# Reading the interface between a minibinder and NudJ

The starting design is a 64-residue minibinder that lays two helices against the phosphatase NudJ from Pseudomonadota.

Target sequence: MRSTLHERWINMDWTPHITVAAIIESEQGFLLIEESSDGATVFNQPAGHWDEGETLIEAVARETLEESAWHFEPQAIVGIYQYTSPTNQTTYLRVCYCGRHHSHAPDRALDTGILRTVWLTRDEIANLPNLRSPMVLRCIARFYLVEASRRLGDSWKLSLDVYIYSDIPTDDLAYGFRHEDFVQLELAWYF

Starting binder: SKKKYTKKQREDFQQAVKEILKDGIKKIAKVLAEGGDDMEEKIMEIQYDVYEKLLKAILEYDAQ

Predicted complex (target, then binder):
Amino acid sequence: MRSTLHERWINMDWTPHITVAAIIESEQGFLLIEESSDGATVFNQPAGHWDEGETLIEAVARETLEESAWHFEPQAIVGIYQYTSPTNQTTYLRVCYCGRHHSHAPDRALDTGILRTVWLTRDEIANLPNLRSPMVLRCIARFYLVEASRRLGDSWKLSLDVYIYSDIPTDDLAYGFRHEDFVQLELAWYF
Amino acid sequence: SKKKYTKKQREDFQQAVKEILKDGIKKIAKVLAEGGDDMEEKIMEIQYDVYEKLLKAILEYDAQ
Repeated sequence: MRSTLHERWINMDWTPHITVAAIIESEQGFLLIEESSDGATVFNQPAGHWDEGETLIEAVARETLEESAWHFEPQAIVGIYQYTSPTNQTTYLRVCYCGRHHSHAPDRALDTGILRTVWLTRDEIANLPNLRSPMVLRCIARFYLVEASRRLGDSWKLSLDVYIYSDIPTDDLAYGFRHEDFVQLELAWYF
Repeated sequence: SKKKYTKKQREDFQQAVKEILKDGIKKIAKVLAEGGDDMEEKIMEIQYDVYEKLLKAILEYDAQ
């Protein structure tokens, strides 16, 4: 008898692997990296694992510098995403920061496996055949909703539904997330 | 000042995140099993609670 996704969730080791990611916008678009992944190339946000001896803010600044050669000052959390990999049943928590980039070190060697950095518009990102994860677009969509709310001022109530995930399993924390009166956390996409 | 986080601080944070996620999923699973007309509202309340707890834990950890 096969286990359901529900039974796998109940019986999993819930020790999360915590990762961080950066949303960095300029007039040219959003900063992405092209990286090697198991013999193929994919596009991702600057992102990586939280290391011993650092805060999450320090981790995302370090990863951004290592992977893109941009100095990054995190200023806000855009979203917190839970994702369980279907291949190894590992639970990931991805904390997405936005903030200010303020200097580029173009002579700095990029981290092993990073092929290049690029600035891409949201539409260009949406059309990539090799985006690392749907979480990249989710982070960007969340960033736009936060920016729209800020422009409308403190009295604005977000009437937009934050439903941008149609295939979320019923045992994922993203199931049933709704916007009623404010922008809310988006949870991990499982596919 | 140099921020040197102890192994215990790291482990306490990881455990807090684990318990928040585990508790949220258990509550959602219970609501799904019970069903009812207010199922989606109950799940949304649980998700908001999880978000607030995670955000608080992350911000407290980052502030140290």

On helix 1, binder F13 nestles against target I18, W50 and L56, while binder K18, K22 and I25 meet target W14 in a loop. On helix 2, binder Y51, L54 and I58 cover hydrophobic strand residues around target I80, and binder Y61 and D62 supply hydrogen bonds.

All structures and binding changes here are computed, and none is confirmed by measurement. Each mutant is built from, and compared with, the best design so far, called the parent.

## 1. What do I25A and D62K do together?

Binder I25 touches target W9 and W14, while D62 hydrogen-bonds to target Y97 and the backbone of L56 and I57. The mutant is predicted to bind far worse, and its placement is uncertain. Lost packing, lost hydrogen-bond acceptors or both could be responsible.

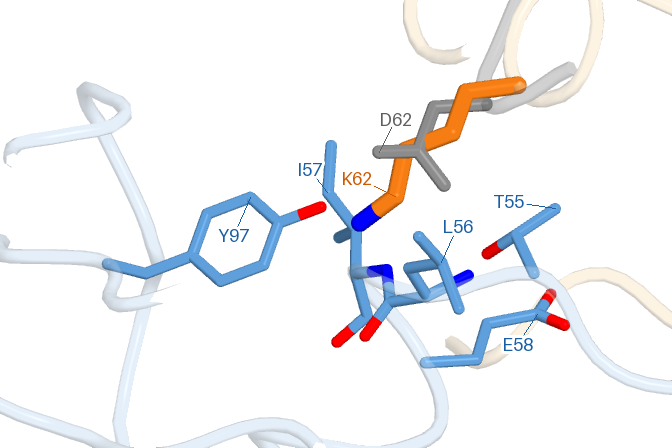
D62K overlaid on the parent's pose near target L56, I57 and Y97, with the old side chain gray, the new orange and the target's residues blue. In every panel, a dashed line is a polar contact in that particular model; the description keeps to bonds found in a majority of the models.

## 2. How do G24W and I25L fare?

In helix 1, G24 has no steady partner and I25 meets target W9 and W14. The calculation disfavors the pair. No reliable pose emerges, and the added bulk cannot be separated from the altered branching.

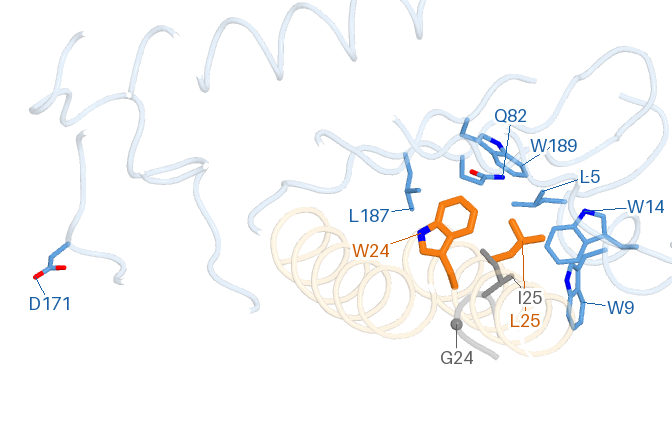
G24W and I25L with target W9, W14 and Q82.

## 3. What follows from I58L?

I58 in helix 2 rests on target L56, I80 and V95. The swap is computed to be strongly unfavorable. The binder cannot be placed confidently, but since leucine is similarly hydrophobic, shape probably matters here.

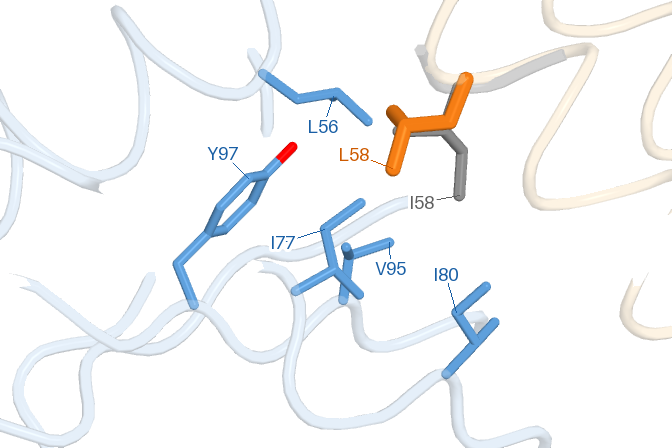
I58L overlaid on the parent's pose beside target L56, I80 and V95.

## 4. What does a larger ring do in F13W?

Binder F13 sits among target I18, W50 and L56. Tryptophan is far inferior by the score. Its double ring may overfill the site, though there is no dependable structure to show this.

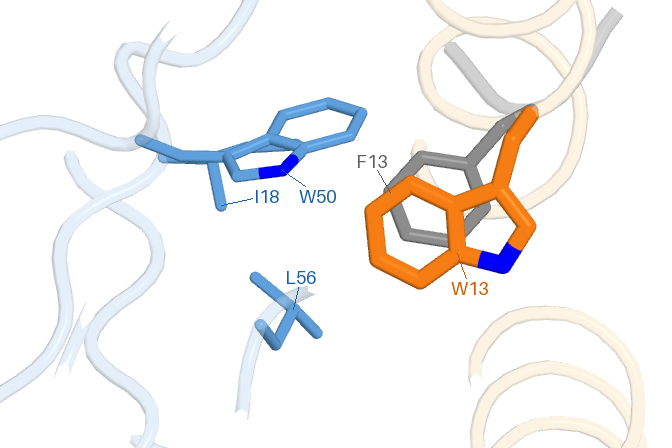
F13W with target I18, W50 and L56.

## 5. How do K22F and Q47M compare with the parent?

K22 in helix 1 lies against target W14, and Q47 in helix 2 has no lasting contact. Predicted binding is much worse. With the pose unresolved and neither swap tested alone, the cause stays open.

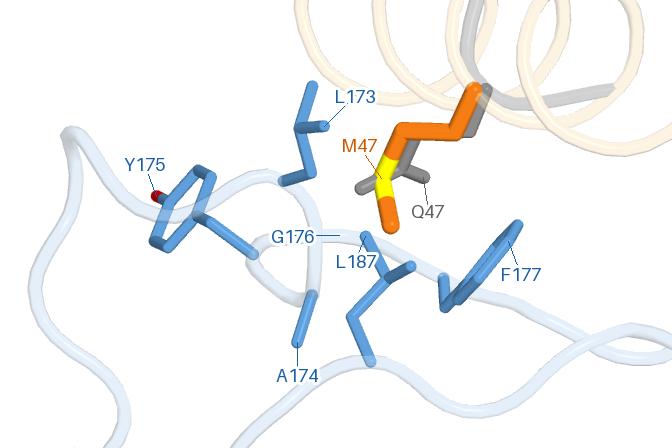
Q47M overlaid on the parent's pose near target Y175, F177 and L187.

## 6. What comes of exchanging positive side chains in R10K?

R10 in helix 1 touches target W50 and E52 and hydrogen-bonds to the backbone of target D51. Lysine is computed to be unfavorable and yields no trustworthy pose. Positive charge alone does not seem to be what this site needs.

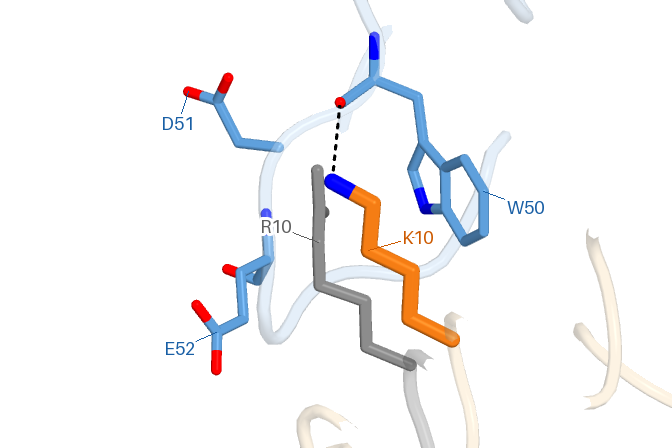
R10K beside target W50, D51 and E52.

## 7. What is the effect of K22V?

Binder K22 leans on target W14. The mutant is predicted to bind worse. Its contacts are uncertain, but valine may be too short to cover the ring, and its beta branch generally suits helices poorly.

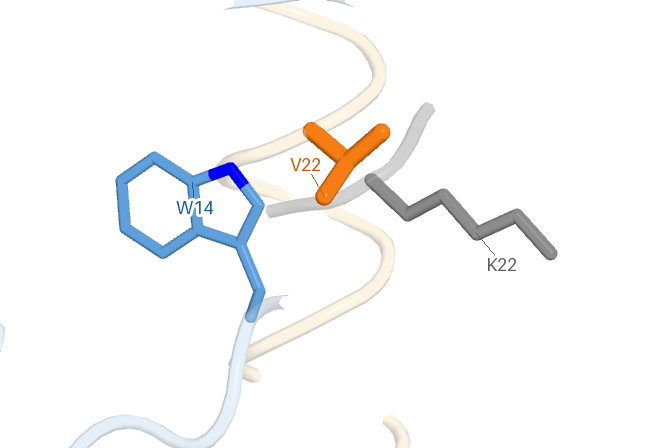
K22V beside target W14.

## 8. How does the target receive L54F?

L54 in helix 2 packs against target I80 and L93. The calculation strongly disfavors phenylalanine and settles on no convincing pose. A rigid ring may crowd a space that leucine fits.

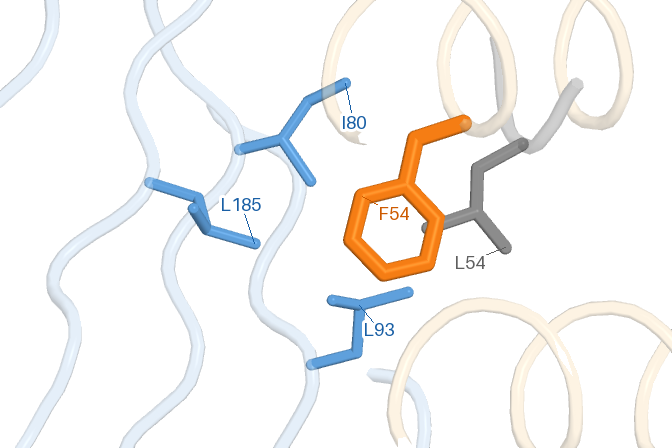
L54F with target I80, L93 and L185.

## 9. What happens with L32Q?

L32 in helix 1 makes no steady contact with the target. The mutant is superior by the score and becomes the parent. Glutamine also lacks a partner, and binder K18 stops packing on target W14, so the contacts do not explain the gain.

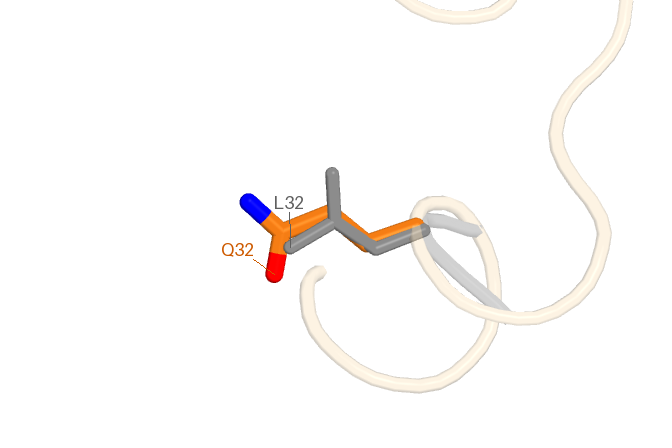
L32Q, with the earlier binder overlaid on the new pose and no target residue close enough to draw.

## 10. Where does K22L stand?

In this parent, binder K22 only grazes target W14. Predicted binding is about the same, and the swap is not kept. Binder L22 and K18 both pack on that tryptophan, but K18 loses its salt bridge to target D13. Leucine seems to have the reach that valine lacks, with gain and loss perhaps cancelling.

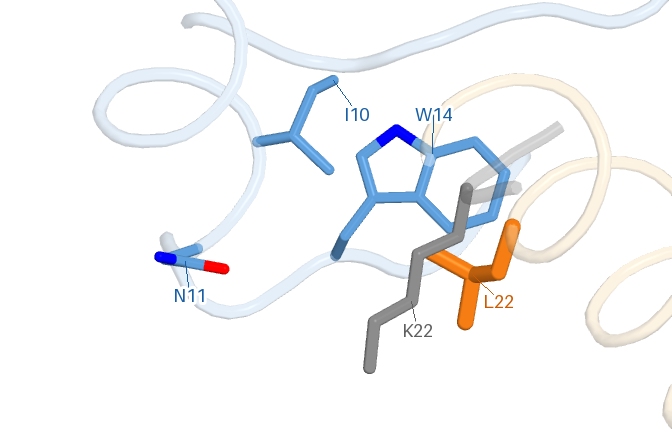
K22L near target I10, N11 and W14.

## 11. What does Q14F change?

Q14 in helix 1 rests against target W50. The score is essentially level, so glutamine stays. Phenylalanine meets target T15, P16 and I18 instead, apparently trading one patch for another of similar value.

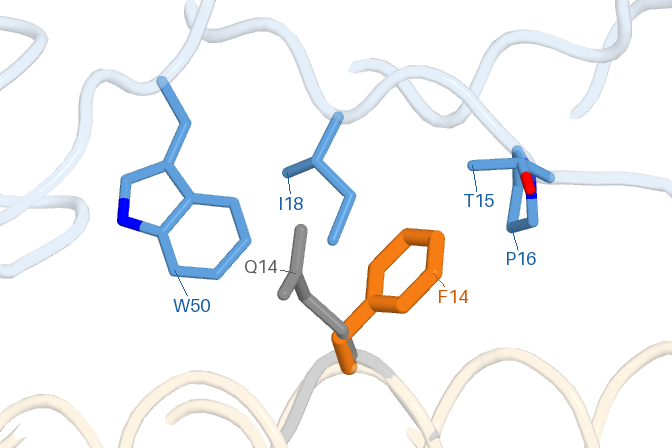
Q14F with target T15, P16, I18 and W50.

## 12. How does Y61I compare?

Y61 in helix 2 touches target W50 and T55 and hydrogen-bonds to the backbone of target E54. The modelled interface deteriorates. Isoleucine packs on target W50, T55 and L56, but the pose shifts and binder F13 leaves target L56. The missing ring and hydroxyl probably helped hold the binder in position.

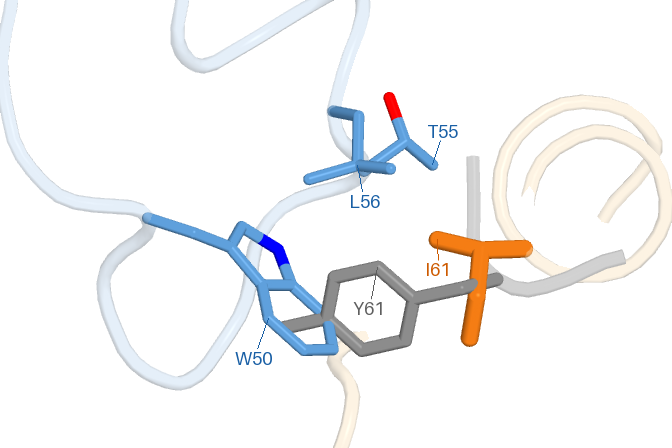
Y61I near target W50, T55 and L56, with the earlier binder overlaid on the new pose.

## 13. What does reversing a charge do in R10E?

Binder R10 lies against target W50 and E52 and bonds to the backbone of target D51. Glutamate is predicted to bind better and is carried forward. It keeps both packing partners and hydrogen-bonds to the backbone of target G53 instead, while binder L21 and Y51 pick up packing on target L93 and L187, respectively. These gains may outweigh repulsion from nearby target E52.

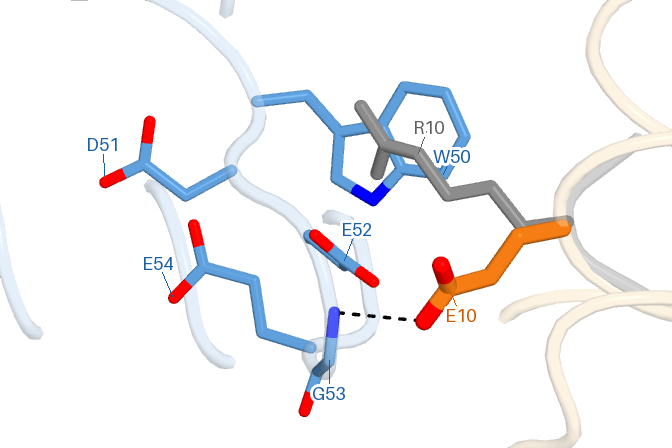
R10E with target W50, D51, E52 and G53.

## 14. What is the result of Y51M?

Y51 in helix 2 packs on target I80 and L187 and hydrogen-bonds to the latter's backbone. Methionine is far inferior by the score. It touches target I80, L185, E186 and L187, but the hydrogen bond is gone. A flexible chain seems a poor substitute for a ring with a polar tip.

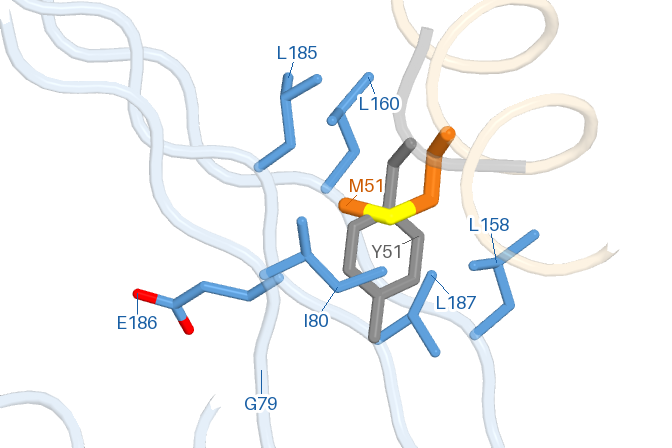
Y51M among target I80, L185, E186 and L187.

## 15. What about Y48S with Y51D?

Binder Y48 brushes target L185, while Y51 engages target I80 and L187. The modelled interface deteriorates sharply. Serine finds no steady partner, and aspartate scarcely reaches target L185. Small polar groups probably leave this hydrophobic surface uncovered, though each swap's share is unknown.

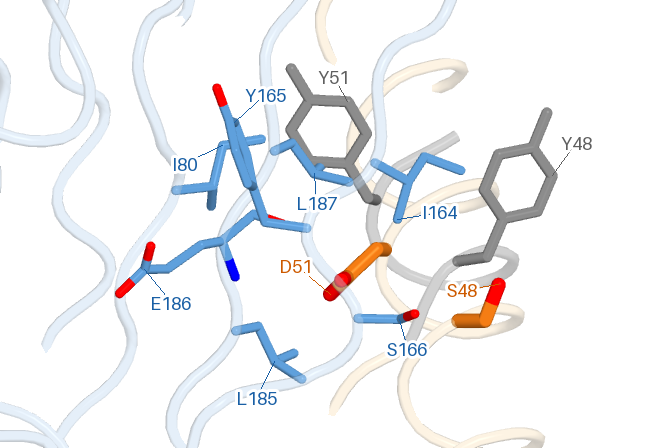
Y48S and Y51D with target I80, L185 and L187.

## 16. How do Y5L and E10H work out?

Y5, in a binder loop, touches target E54 and T55. Binder E10 meets target W50 and E52 and bonds to the backbone of target G53. The calculation favors the pair, which joins the parent.

Binder L5 packs on target G53 and T55 and forms a backbone-to-backbone hydrogen bond with that glycine. Histidine retains the packing on target W50 and E52, and binder K7 and Q47 gain target E52 and V183, respectively. Relief of charge repulsion and a better-seated loop may both help, but neither swap can be credited alone.

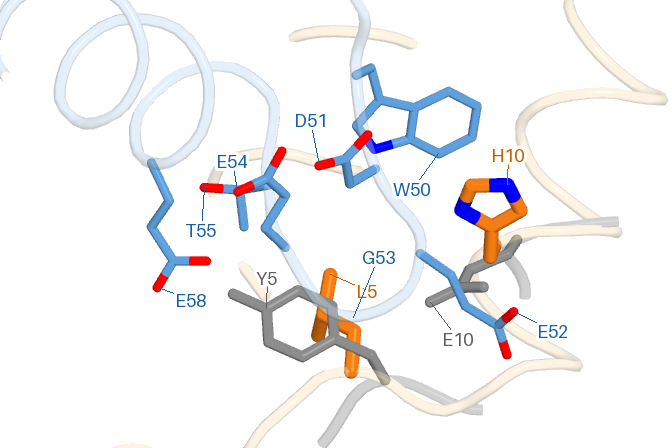
Y5L and E10H beside target W50, E52, G53 and T55.

## 17. What does Y61S do?

Binder Y61 now packs on target W50, E54 and T55, hydrogen-bonding to W50 and the E54 backbone. Serine is computed to be highly unfavorable. It only skims target T55, and binder D62 loses its packing on target L56. A hydroxyl apparently does little here without the ring's reach and bulk.

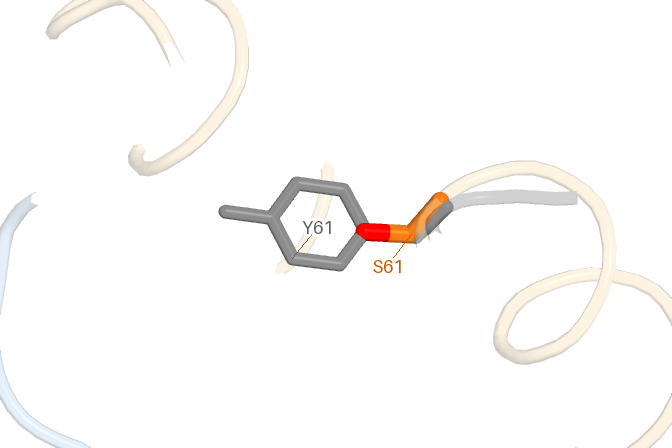
Y61S, with the earlier binder overlaid on the new pose and no target residue within drawing range.

## 18. What follows when L21V accompanies Y61T?

L21 in helix 1 touches target W14 and P16, while Y61 holds target W50, E54 and T55. This mutant is predicted to bind far worse. Valine meets target Q82 instead, and threonine hardly contacts target T55. The loss echoes Y61S, although L21V may contribute.

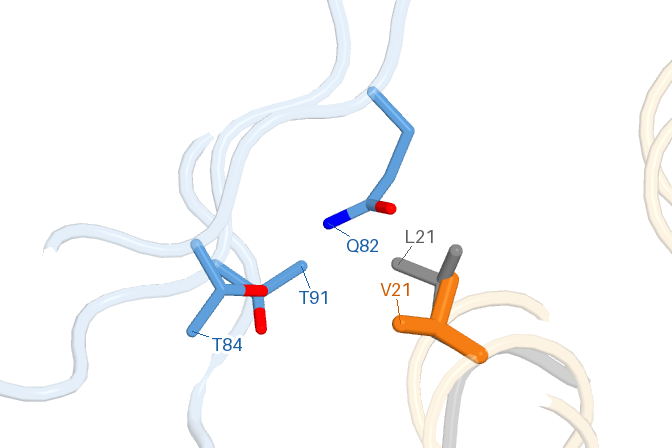
L21V near target Q82, T84 and T91, with the earlier binder overlaid on the new pose.

## What this target wants from a binder

The best design is mutant 16, which carries Y5L, R10H and L32Q relative to the start. It is predicted to bind far better than the starting design, and its interface is modelled with confidence.

Final binder: SKKKLTKKQHEDFQQAVKEILKDGIKKIAKVQAEGGDDMEEKIMEIQYDVYEKLLKAILEYDAQ

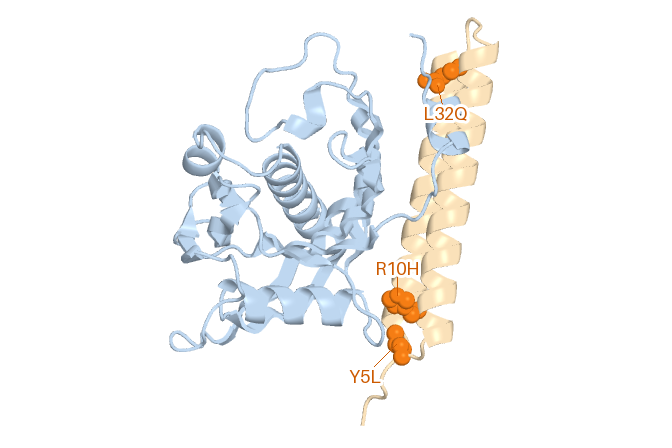
The final complex, with the target pale blue, the binder pale orange and side chains that differ from the start as orange spheres.

The predictions favor a closely fitted hydrophobic center: binder F13 against target I18, W50 and L56, and binder L54 and I58 over target I80 and its neighbors. Larger rings at 13 and 54, or shifted branching at 58, are strongly disfavored.

They also favor tyrosine at binder positions 51 and 61, where a ring can pack while presenting a hydroxyl. Aliphatic and small polar replacements fare worse. Binder D62 keeps its hydrogen bonds to target Y97 and the backbone of L56 and I57, and looks worth preserving, although it is changed only alongside another swap.

The edges allow more freedom. Binder position 14 accepts glutamine or phenylalanine, and 22 accepts lysine or leucine, with valine disfavored. Glutamine is preferred to leucine at 32 for no evident interface reason. Beside the acidic target loop from W50 to T55, the calculation favors binder L5 with H10, and ranks glutamate at 10 above arginine, with lysine below. There, packing and backbone hydrogen bonds appear to be better guides than opposite charge.